Mutating a nanobody against an SCP2 domain protein

The starting design was a nanobody of 122 residues set against an SCP2 domain-containing protein from Actinomycetota.

Target: MIEDILKQFKSNLTDKNIDLSSIYFEITDIDKTFNLDSCVQINSSIEDGKFLKFKISTENLLLIVKGKKHPEDLLFNEKVKISGDISILAP

Starting nanobody: QVQLVESGGGSVQPGESLRLSCQASGRPSSPLIMAWYRQAPGKQRELVARIYSDGSTEYGDSAWGRFTISRDNTRNTVYLQMTSLNVEDTAVYYCNGIFLSSVPGALFSEYWGRGTQVTVSS

Predicted starting complex, target first:
């Protein structure tokens, strides 16, 4: 379900220099958190260290995967929230 | 599409100050990271300063605490305040921004400005 959506999202990504193992998705309608690299739910707090977390609903994640919405649109409309260490994105 | 436009470059004498500006346009959201890079003749492009969306900053070795990056979210503008300039600071200064993507297949998008010349000479 969410794992399959994340697998499709991951397969669609063109970003080559980002450490996906440090990126997490908190799916708000089911209150569950997933690692982007593994696409697997985590059952505990994110481990200590640098991470970046996207808080988003299942519906909005599907809209990104289907190409109907983009992450920037959702951020602007407050449909996605970002937390954690943005320095992960720095080269 | 995001457009980054630098301004504030020019010619100054050693010891003087300049403030560079970079205005981002074409997107409704604020950038996740904004940065200044520079490239002197015959040298590789190097980081000068970086500011993150949480307000934290990072400086390259060339800044030496002489330069300060800041931003004005109401104007969608990032500044580089340069003080105590010397000849080695002569370079083209480039604005760089990292945003959430507005294109399919990417999570993030990176943009560069065209640069503004800073010349320090007596």
């Amino acid at each position: 379900m969410i794992e399959d959506i994340l697998k499709q999202f991951k397969s669609n990504l063109t970003d080559k220099n980002i450490d996906l193992s440090s990126i997490y998705f908190e799916i708000t309608d089911i209150d569950k958190t997933f690692n982007l690299d593994s696409c697997v739910q985590i059952n505990s707090s994110i481990e200590d260290g640098k991470f970046l977390k996207f808080k988003i609903s299942t519906e909005n994640l599907l809209l990104i995967v289907k190409g109907k919405k983009h992450p920037e649109d959702l951020l602007f409309n407050e449909k996605v929230k970002i937390s954690g260490d943005i320095s992960i994105l720095a080269p | 599409q995001v457009q980054l436009v630098e301004s504030g470059g020019g010619s100054v004498q050693p010891g003087e100050s300049l403030r560079l500006s970079c205005q981002a346009s074409g997107r409704p959201s604020s950038p996740l990271i904004m940065a200044w890079y520079r490239q002197a003749p015959g040298k590789q492009r190097e980081l000068v300063a970086r500011i993150y969306s949480d307000g934290s900053t990072e400086y390259g070795d060339s800044a030496w605490g002489r330069f300060t990056i800041s931003r004005d979210n109401t104007r969608n503008t990032v500044y580089l305040q340069m003080t105590s300039l010397n000849v080695e600071d002569t370079a083209v200064y480039y604005c760089n921004g990292i945003f959430l993507s507005s294109v399919p297949g990417a999570l993030f998008s990176e943009y560069w400005g065209r640069g503004t010349q800073v010349t320090v000479s007596s």

The nanobody's CDR3 loop laid Leu100, Leu107 and Phe108 on a hydrophobic surface around target Phe54, while its backbone hydrogen-bonded to target Thr14, Asp15 and Glu72. In CDR1, Arg27 and Ser29 also engaged Glu72. Binder Ile33 and Tyr52 rested near the target's C-terminus, on Ile86 and Ala90. Numbering is sequential along each chain.

All structures and binding outcomes here were computed, not measured. Each variant was built on and compared with the template, the best design up to that point.

1. With S29D, Y52P and G105N, the first variant was predicted to bind worse. It had no reliable pose, leaving only the old contacts to reason from. Ser29 had hydrogen-bonded to target Glu72, which an aspartate might repel. Proline removed Tyr52's ring from target Ile86, Ser87 and Ala90, and asparagine added bulk where Gly105's backbone met target Thr14.

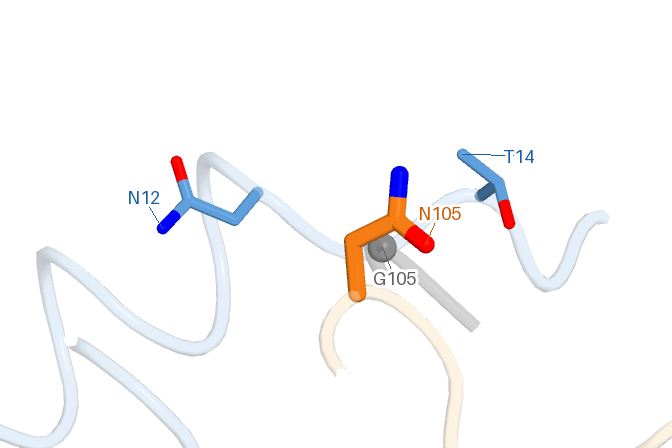
G105N beside target Asn12 and Thr14, with the old side chain gray, the new one orange and target residues blue. In every panel, a dashed line is a polar contact in that particular model; a bond that most other predictions lack is treated as absent in the text.

2. R27K, P28G and L100N ranked lower, and their placement was uncertain. Lysine kept the charge that had paired with target Glu72, but glycine lost the ring that touched target Phe76. Leu100 had nestled among target Phe54, Pro71, Leu75 and Ile82, probably poor surroundings for a polar amide.

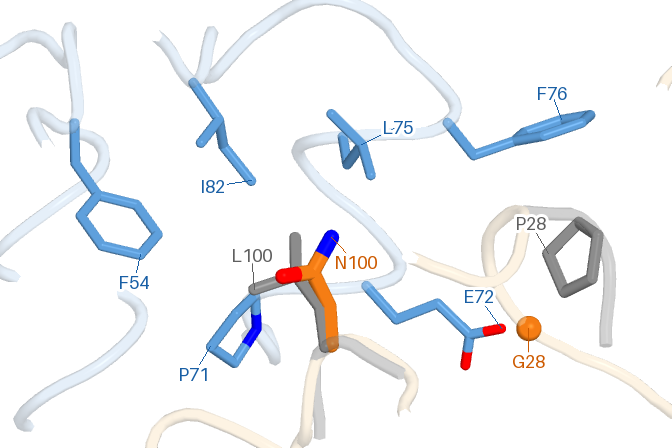
L100N and P28G laid onto the template's pose, with target Phe54, Glu72, Leu75 and Phe76.

3. Predicted affinity fell with R50S, G105E and L107M, and no dependable interface emerged. Serine shortened the side chain that had reached target Ala90, and methionine reshaped the one lying on target Phe54 and Pro71. Glutamate at 105 may have crowded the backbone pairing with target Thr14.

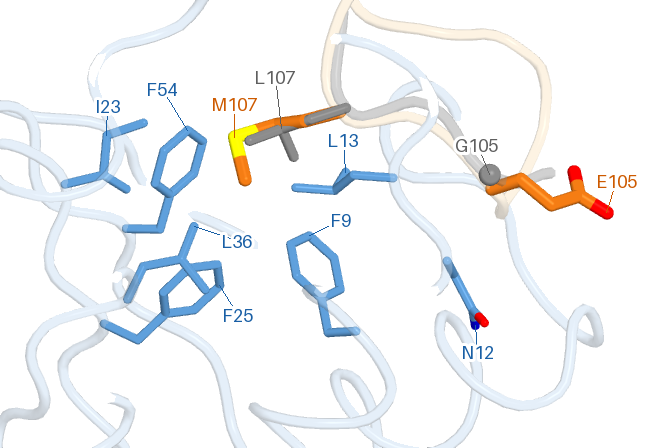
L107M and G105E with target Phe9, Asn12, Leu13 and Phe54.

4. The combination of R27G, Y52H and P104G was inferior by the score. The model could not settle on a pose. Arg27's salt bridge was no longer possible, a smaller ring replaced Tyr52, and Pro104 had touched target His70. The new glycines may also have loosened their loops.

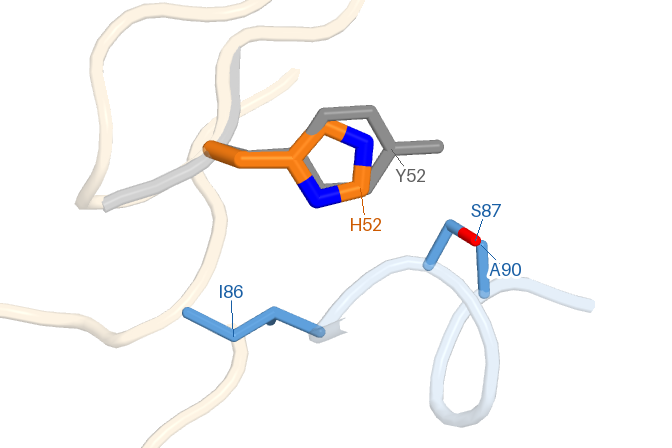
Y52H laid onto the template's pose, with target Ile86, Ser87 and Ala90.

5. Y52W and S53T, neighbors in CDR2, gave weaker predicted binding and an unresolved pose. Ser53 had only grazed target Ile86, whereas Tyr52 sat firmly against it. Tyrosine may fit that spot better than the larger tryptophan, although threonine's extra methyl could also be responsible.

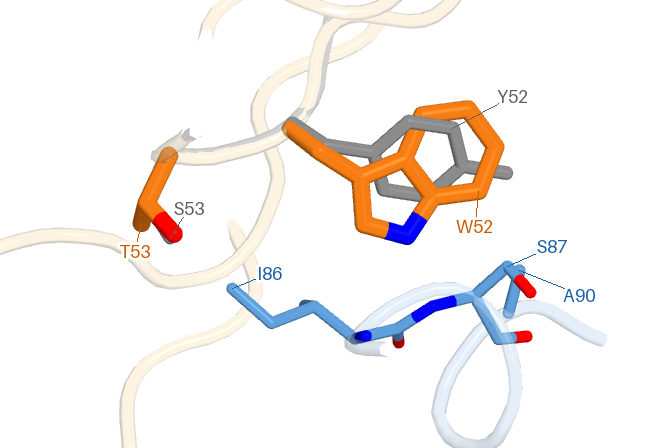
Y52W and S53T laid onto the template's pose, with target Ile86, Ser87 and Ala90.

6. A variant carrying P28V, S102Q and L107R ranked lower, with no trustworthy placement. Pro28 had touched target Phe76, and Ser102 target Glu72. The most drastic change was at 107, where arginine brought a charge to a position facing the nonpolar rings of target Phe54 and Pro71.

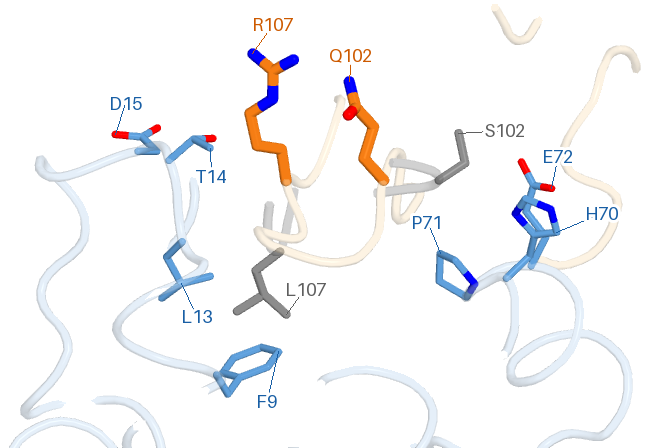
L107R and S102Q with target Phe9, Leu13, Asp15, His70 and Glu72.

7. I33K with A106F was predicted to bind worse, and its docking was uncertain. Ile33 had lain against target Ile86, Leu89 and Ala90, which offer lysine no countercharge. Ala106 had only brushed target residues 13 to 15 and Pro71, but there may have been too little room for a phenyl ring.

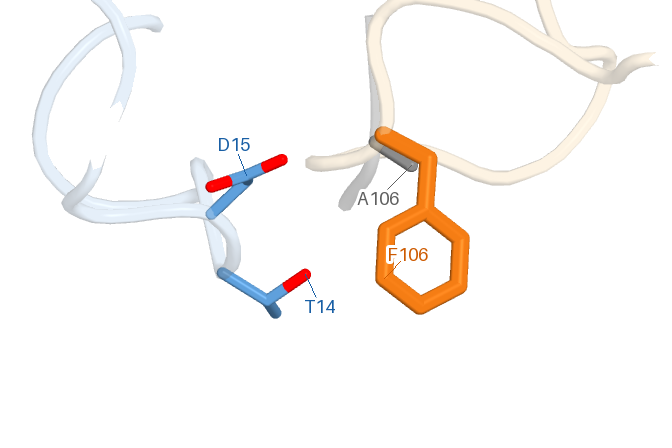
A106F beside target Thr14 and Asp15.

8. S53R, L100F and S102E lowered predicted affinity and yielded no convincing complex. Arginine added bulk near target Ile86. Phenylalanine kept position 100 hydrophobic but changed its shape, while glutamate put a negative charge where Ser102 had touched target Glu72. Either poor fit or repulsion could explain the result.

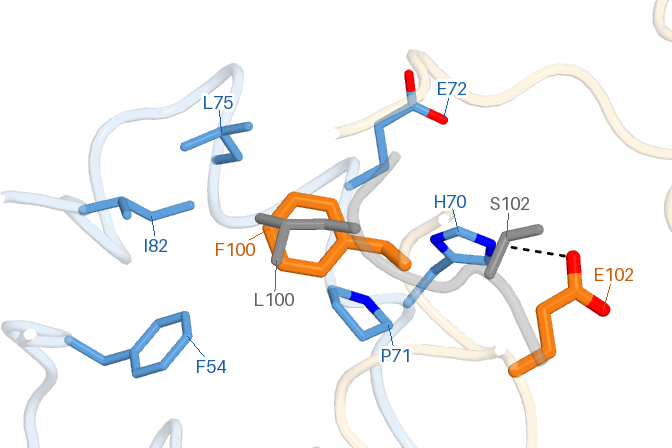
L100F and S102E with target Phe54, His70, Glu72, Leu75 and Ile82.

9. F99W and F108M were predicted to bind better and became the template. Phe99 had made no lasting contact, and tryptophan just reached target Glu72. Met108 kept Phe108's contacts with target Ile18 and Leu89, gave up Phe54, and hydrogen-bonded through its backbone to Asp15. Elsewhere, binder Ile98 met target Pro91 and Ser29 gained a backbone bond to Glu72, while Leu32 and Leu100 each lost some packing. The flexible methionine may have let CDR3 settle differently.

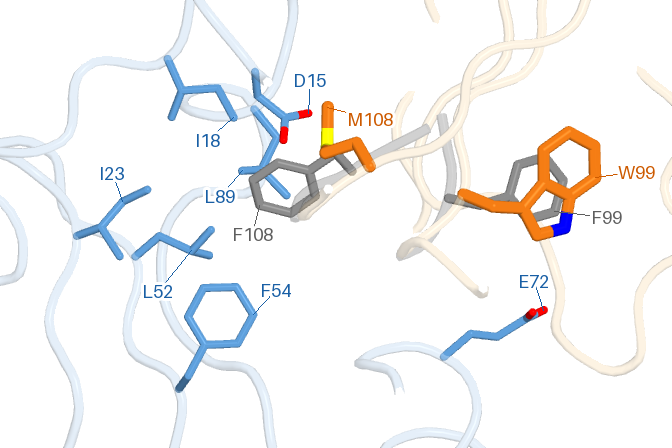
F108M and F99W with target Asp15, Ile18, Phe54, Glu72 and Leu89.

10. Predicted binding was far weaker with L32V, S102D and L107R, and the pose became unreliable. Leu32 had only skimmed target Ile86 and Leu89. Aspartate placed an acid near target Glu72, and arginine again displaced the leucine on target Phe54, both plausible liabilities.

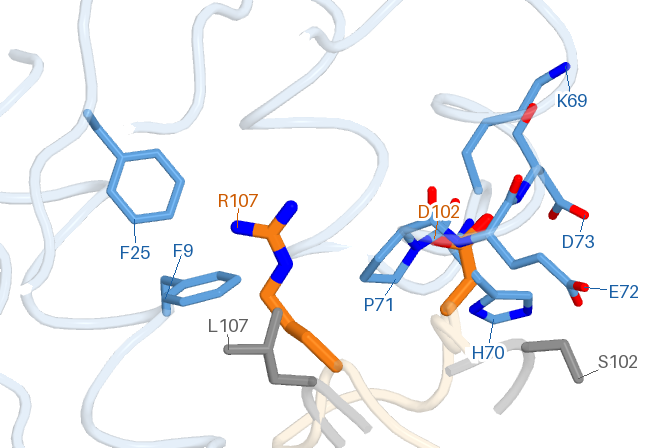
L107R and S102D laid onto the template's pose, with target Phe9, His70, Glu72 and Asp73.

11. R27S, P28L and S102Q ranked higher, and all were carried forward. Ser27 gave up the salt bridge to target Glu72, but Leu28 added a backbone hydrogen bond to that residue while still touching target Phe76. Gln102 hydrogen-bonded to Glu72 and lay against it, where serine had hardly reached. These gains may have outweighed the lost charge pair. S102Q had also appeared in variant 6, so company or template evidently mattered.

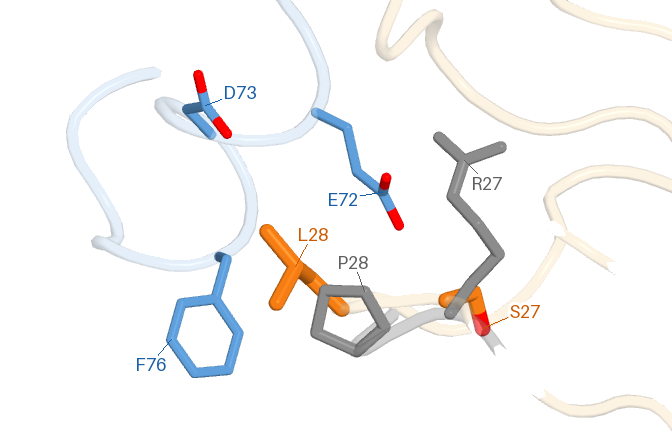
P28L and R27S with target Glu72, Asp73 and Phe76.

12. L100N together with L107W was predicted to bind far worse, with no credible pose. Leu100 had contacted target Pro71, Glu72, Leu75 and Ile82, and Leu107 target Phe54. Making one polar and the other much larger probably disrupted the hydrophobic center of the interface.

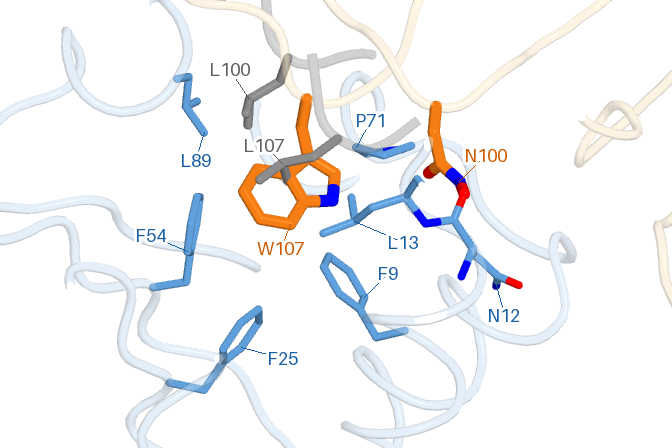
L107W and L100N with target Phe9, Leu13, Phe54, Pro71 and Leu89.

13. With S27R, I98L and A106P, predicted affinity rose sharply, giving a new template. Serine had scarcely touched target Glu72, whereas the restored Arg27 lay against it, hydrogen-bonded to target His70 and formed a salt bridge with Asp73. Leu98 and Pro106 made only light contact, although proline may have stiffened CDR3. Binder Ser29, Asp54 and Trp99 gained packing on target Phe76, Ile86 and Glu72 respectively, while the backbone bonds from Leu28 and Ser29 to Glu72 disappeared. Arginine's role was the most visible, but it was not tested alone.

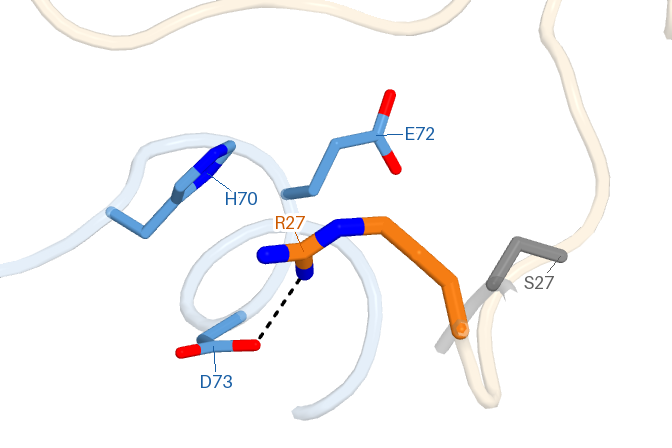
S27R with target His70, Glu72 and Asp73.

14. S29G, S101T and E110F ranked far lower and could not be placed with confidence. Glycine removed the side chain of Ser29, which had hydrogen-bonded to target Glu72 and touched Phe76. Ser101 had only grazed target His70 and Pro71, and Glu110 target Pro91. These modest contacts did not readily explain so large a drop.

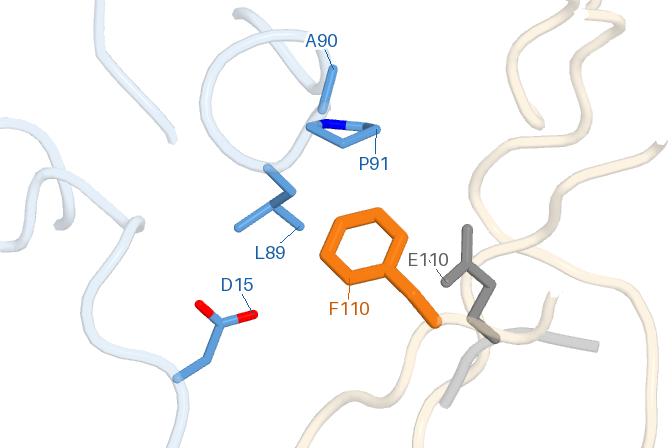
E110F with target Asp15, Leu89, Ala90 and Pro91.

15. L28P, S30L and V103P were superior by the score and formed the next template. The restored Pro28 still met target Phe76, and Leu30 made no steady contact where serine had brushed Glu72. Pro103 kept valine's contacts with target Phe9 and Ile64 but not Val65. Next door, Gln102 gained hydrogen bonds to the backbone of target Ile64 and Lys69 and settled against Gly67, perhaps because proline held the loop in a suitable shape. Arg27's salt bridge and Ser29's contacts with Glu72 and Phe76 were lost.

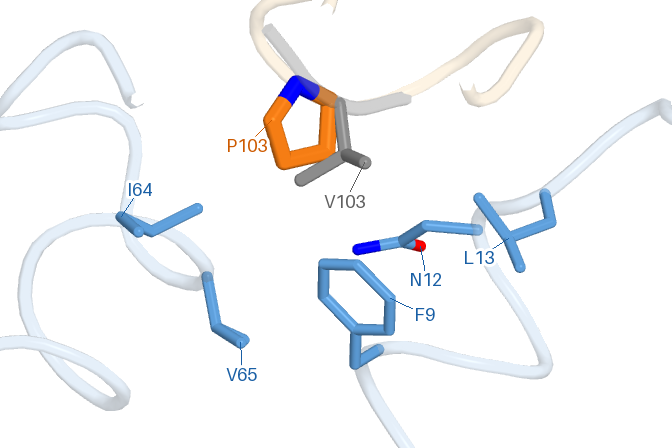
V103P with target Phe9, Asn12, Leu13, Ile64 and Val65.

16. P28I, Q102S and P103V weakened predicted binding. Ile28 still touched target Phe76 and Val103 regained target Val65, but binder Leu107 lost target Phe9. Gln102 had hydrogen-bonded to the backbone of target Ile64, Lys69 and His70, whereas serine merely brushed His70 and Pro71. Losing those bonds was the likeliest cause.

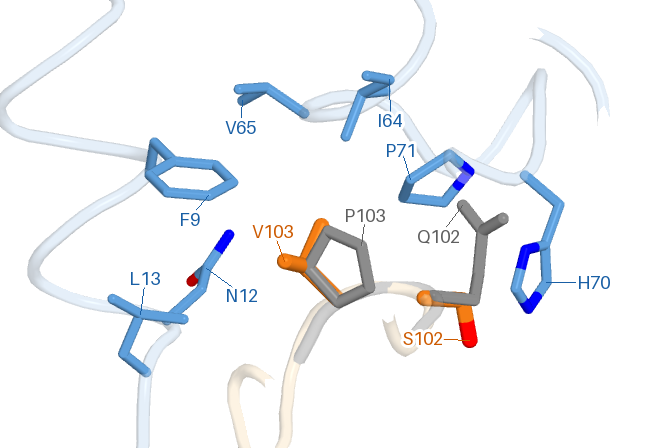
P103V and Q102S with target Phe9, Ile64, Val65, His70 and Pro71.

The best design overall was variant 15, which was predicted to bind far better than the start and had a confidently modelled interface. It carried S30L, I98L, F99W, S102Q, V103P, A106P and F108M.

Final nanobody: QVQLVESGGGSVQPGESLRLSCQASGRPSLPLIMAWYRQAPGKQRELVARIYSDGSTEYGDSAWGRFTISRDNTRNTVYLQMTSLNVEDTAVYYCNGLWLSQPPGPLMSEYWGRGTQVTVSS

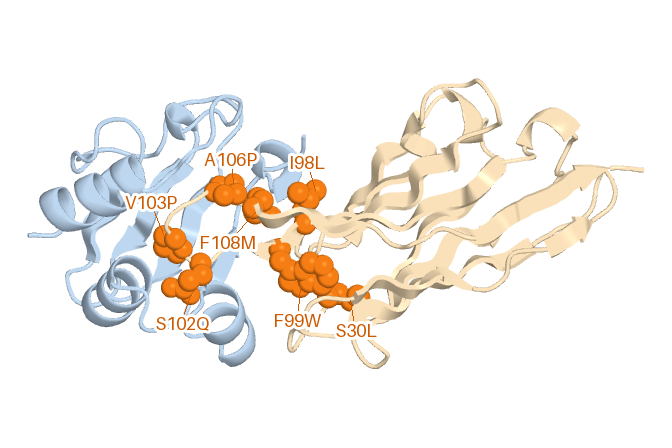
The final complex, with the target pale blue, the nanobody pale orange and side chains that differ from the start as orange spheres.

Mutations always came in groups, so the preferences at individual positions are inferences. The predictions favor a hydrophobic CDR3 core, with Leu100 on target Phe54 and Pro71, Leu107 among target Phe9, Leu13, Ile18 and Leu89, and Met108 on Leu89. Every variant that replaced either leucine ranked lower, even with another hydrophobic residue.

At the loop's tip, they favor a long, neutral hydrogen-bonding side chain, Gln102, to reach the target backbone at Ile64, Lys69 and His70. It is followed by Pro103 on target Phe9 and Ile64, and by Gly105, whose backbone pairs with target Asn12 and Thr14. Around the edge, they favor Arg27 by target His70 and Glu72, Pro28 on Phe76, and the nonpolar surfaces of Ile33 and Tyr52 on Ile86 and Ala90. They argue against acids facing Glu72, charged or polar side chains on the hydrophobic patches, and added bulk at binder position 105.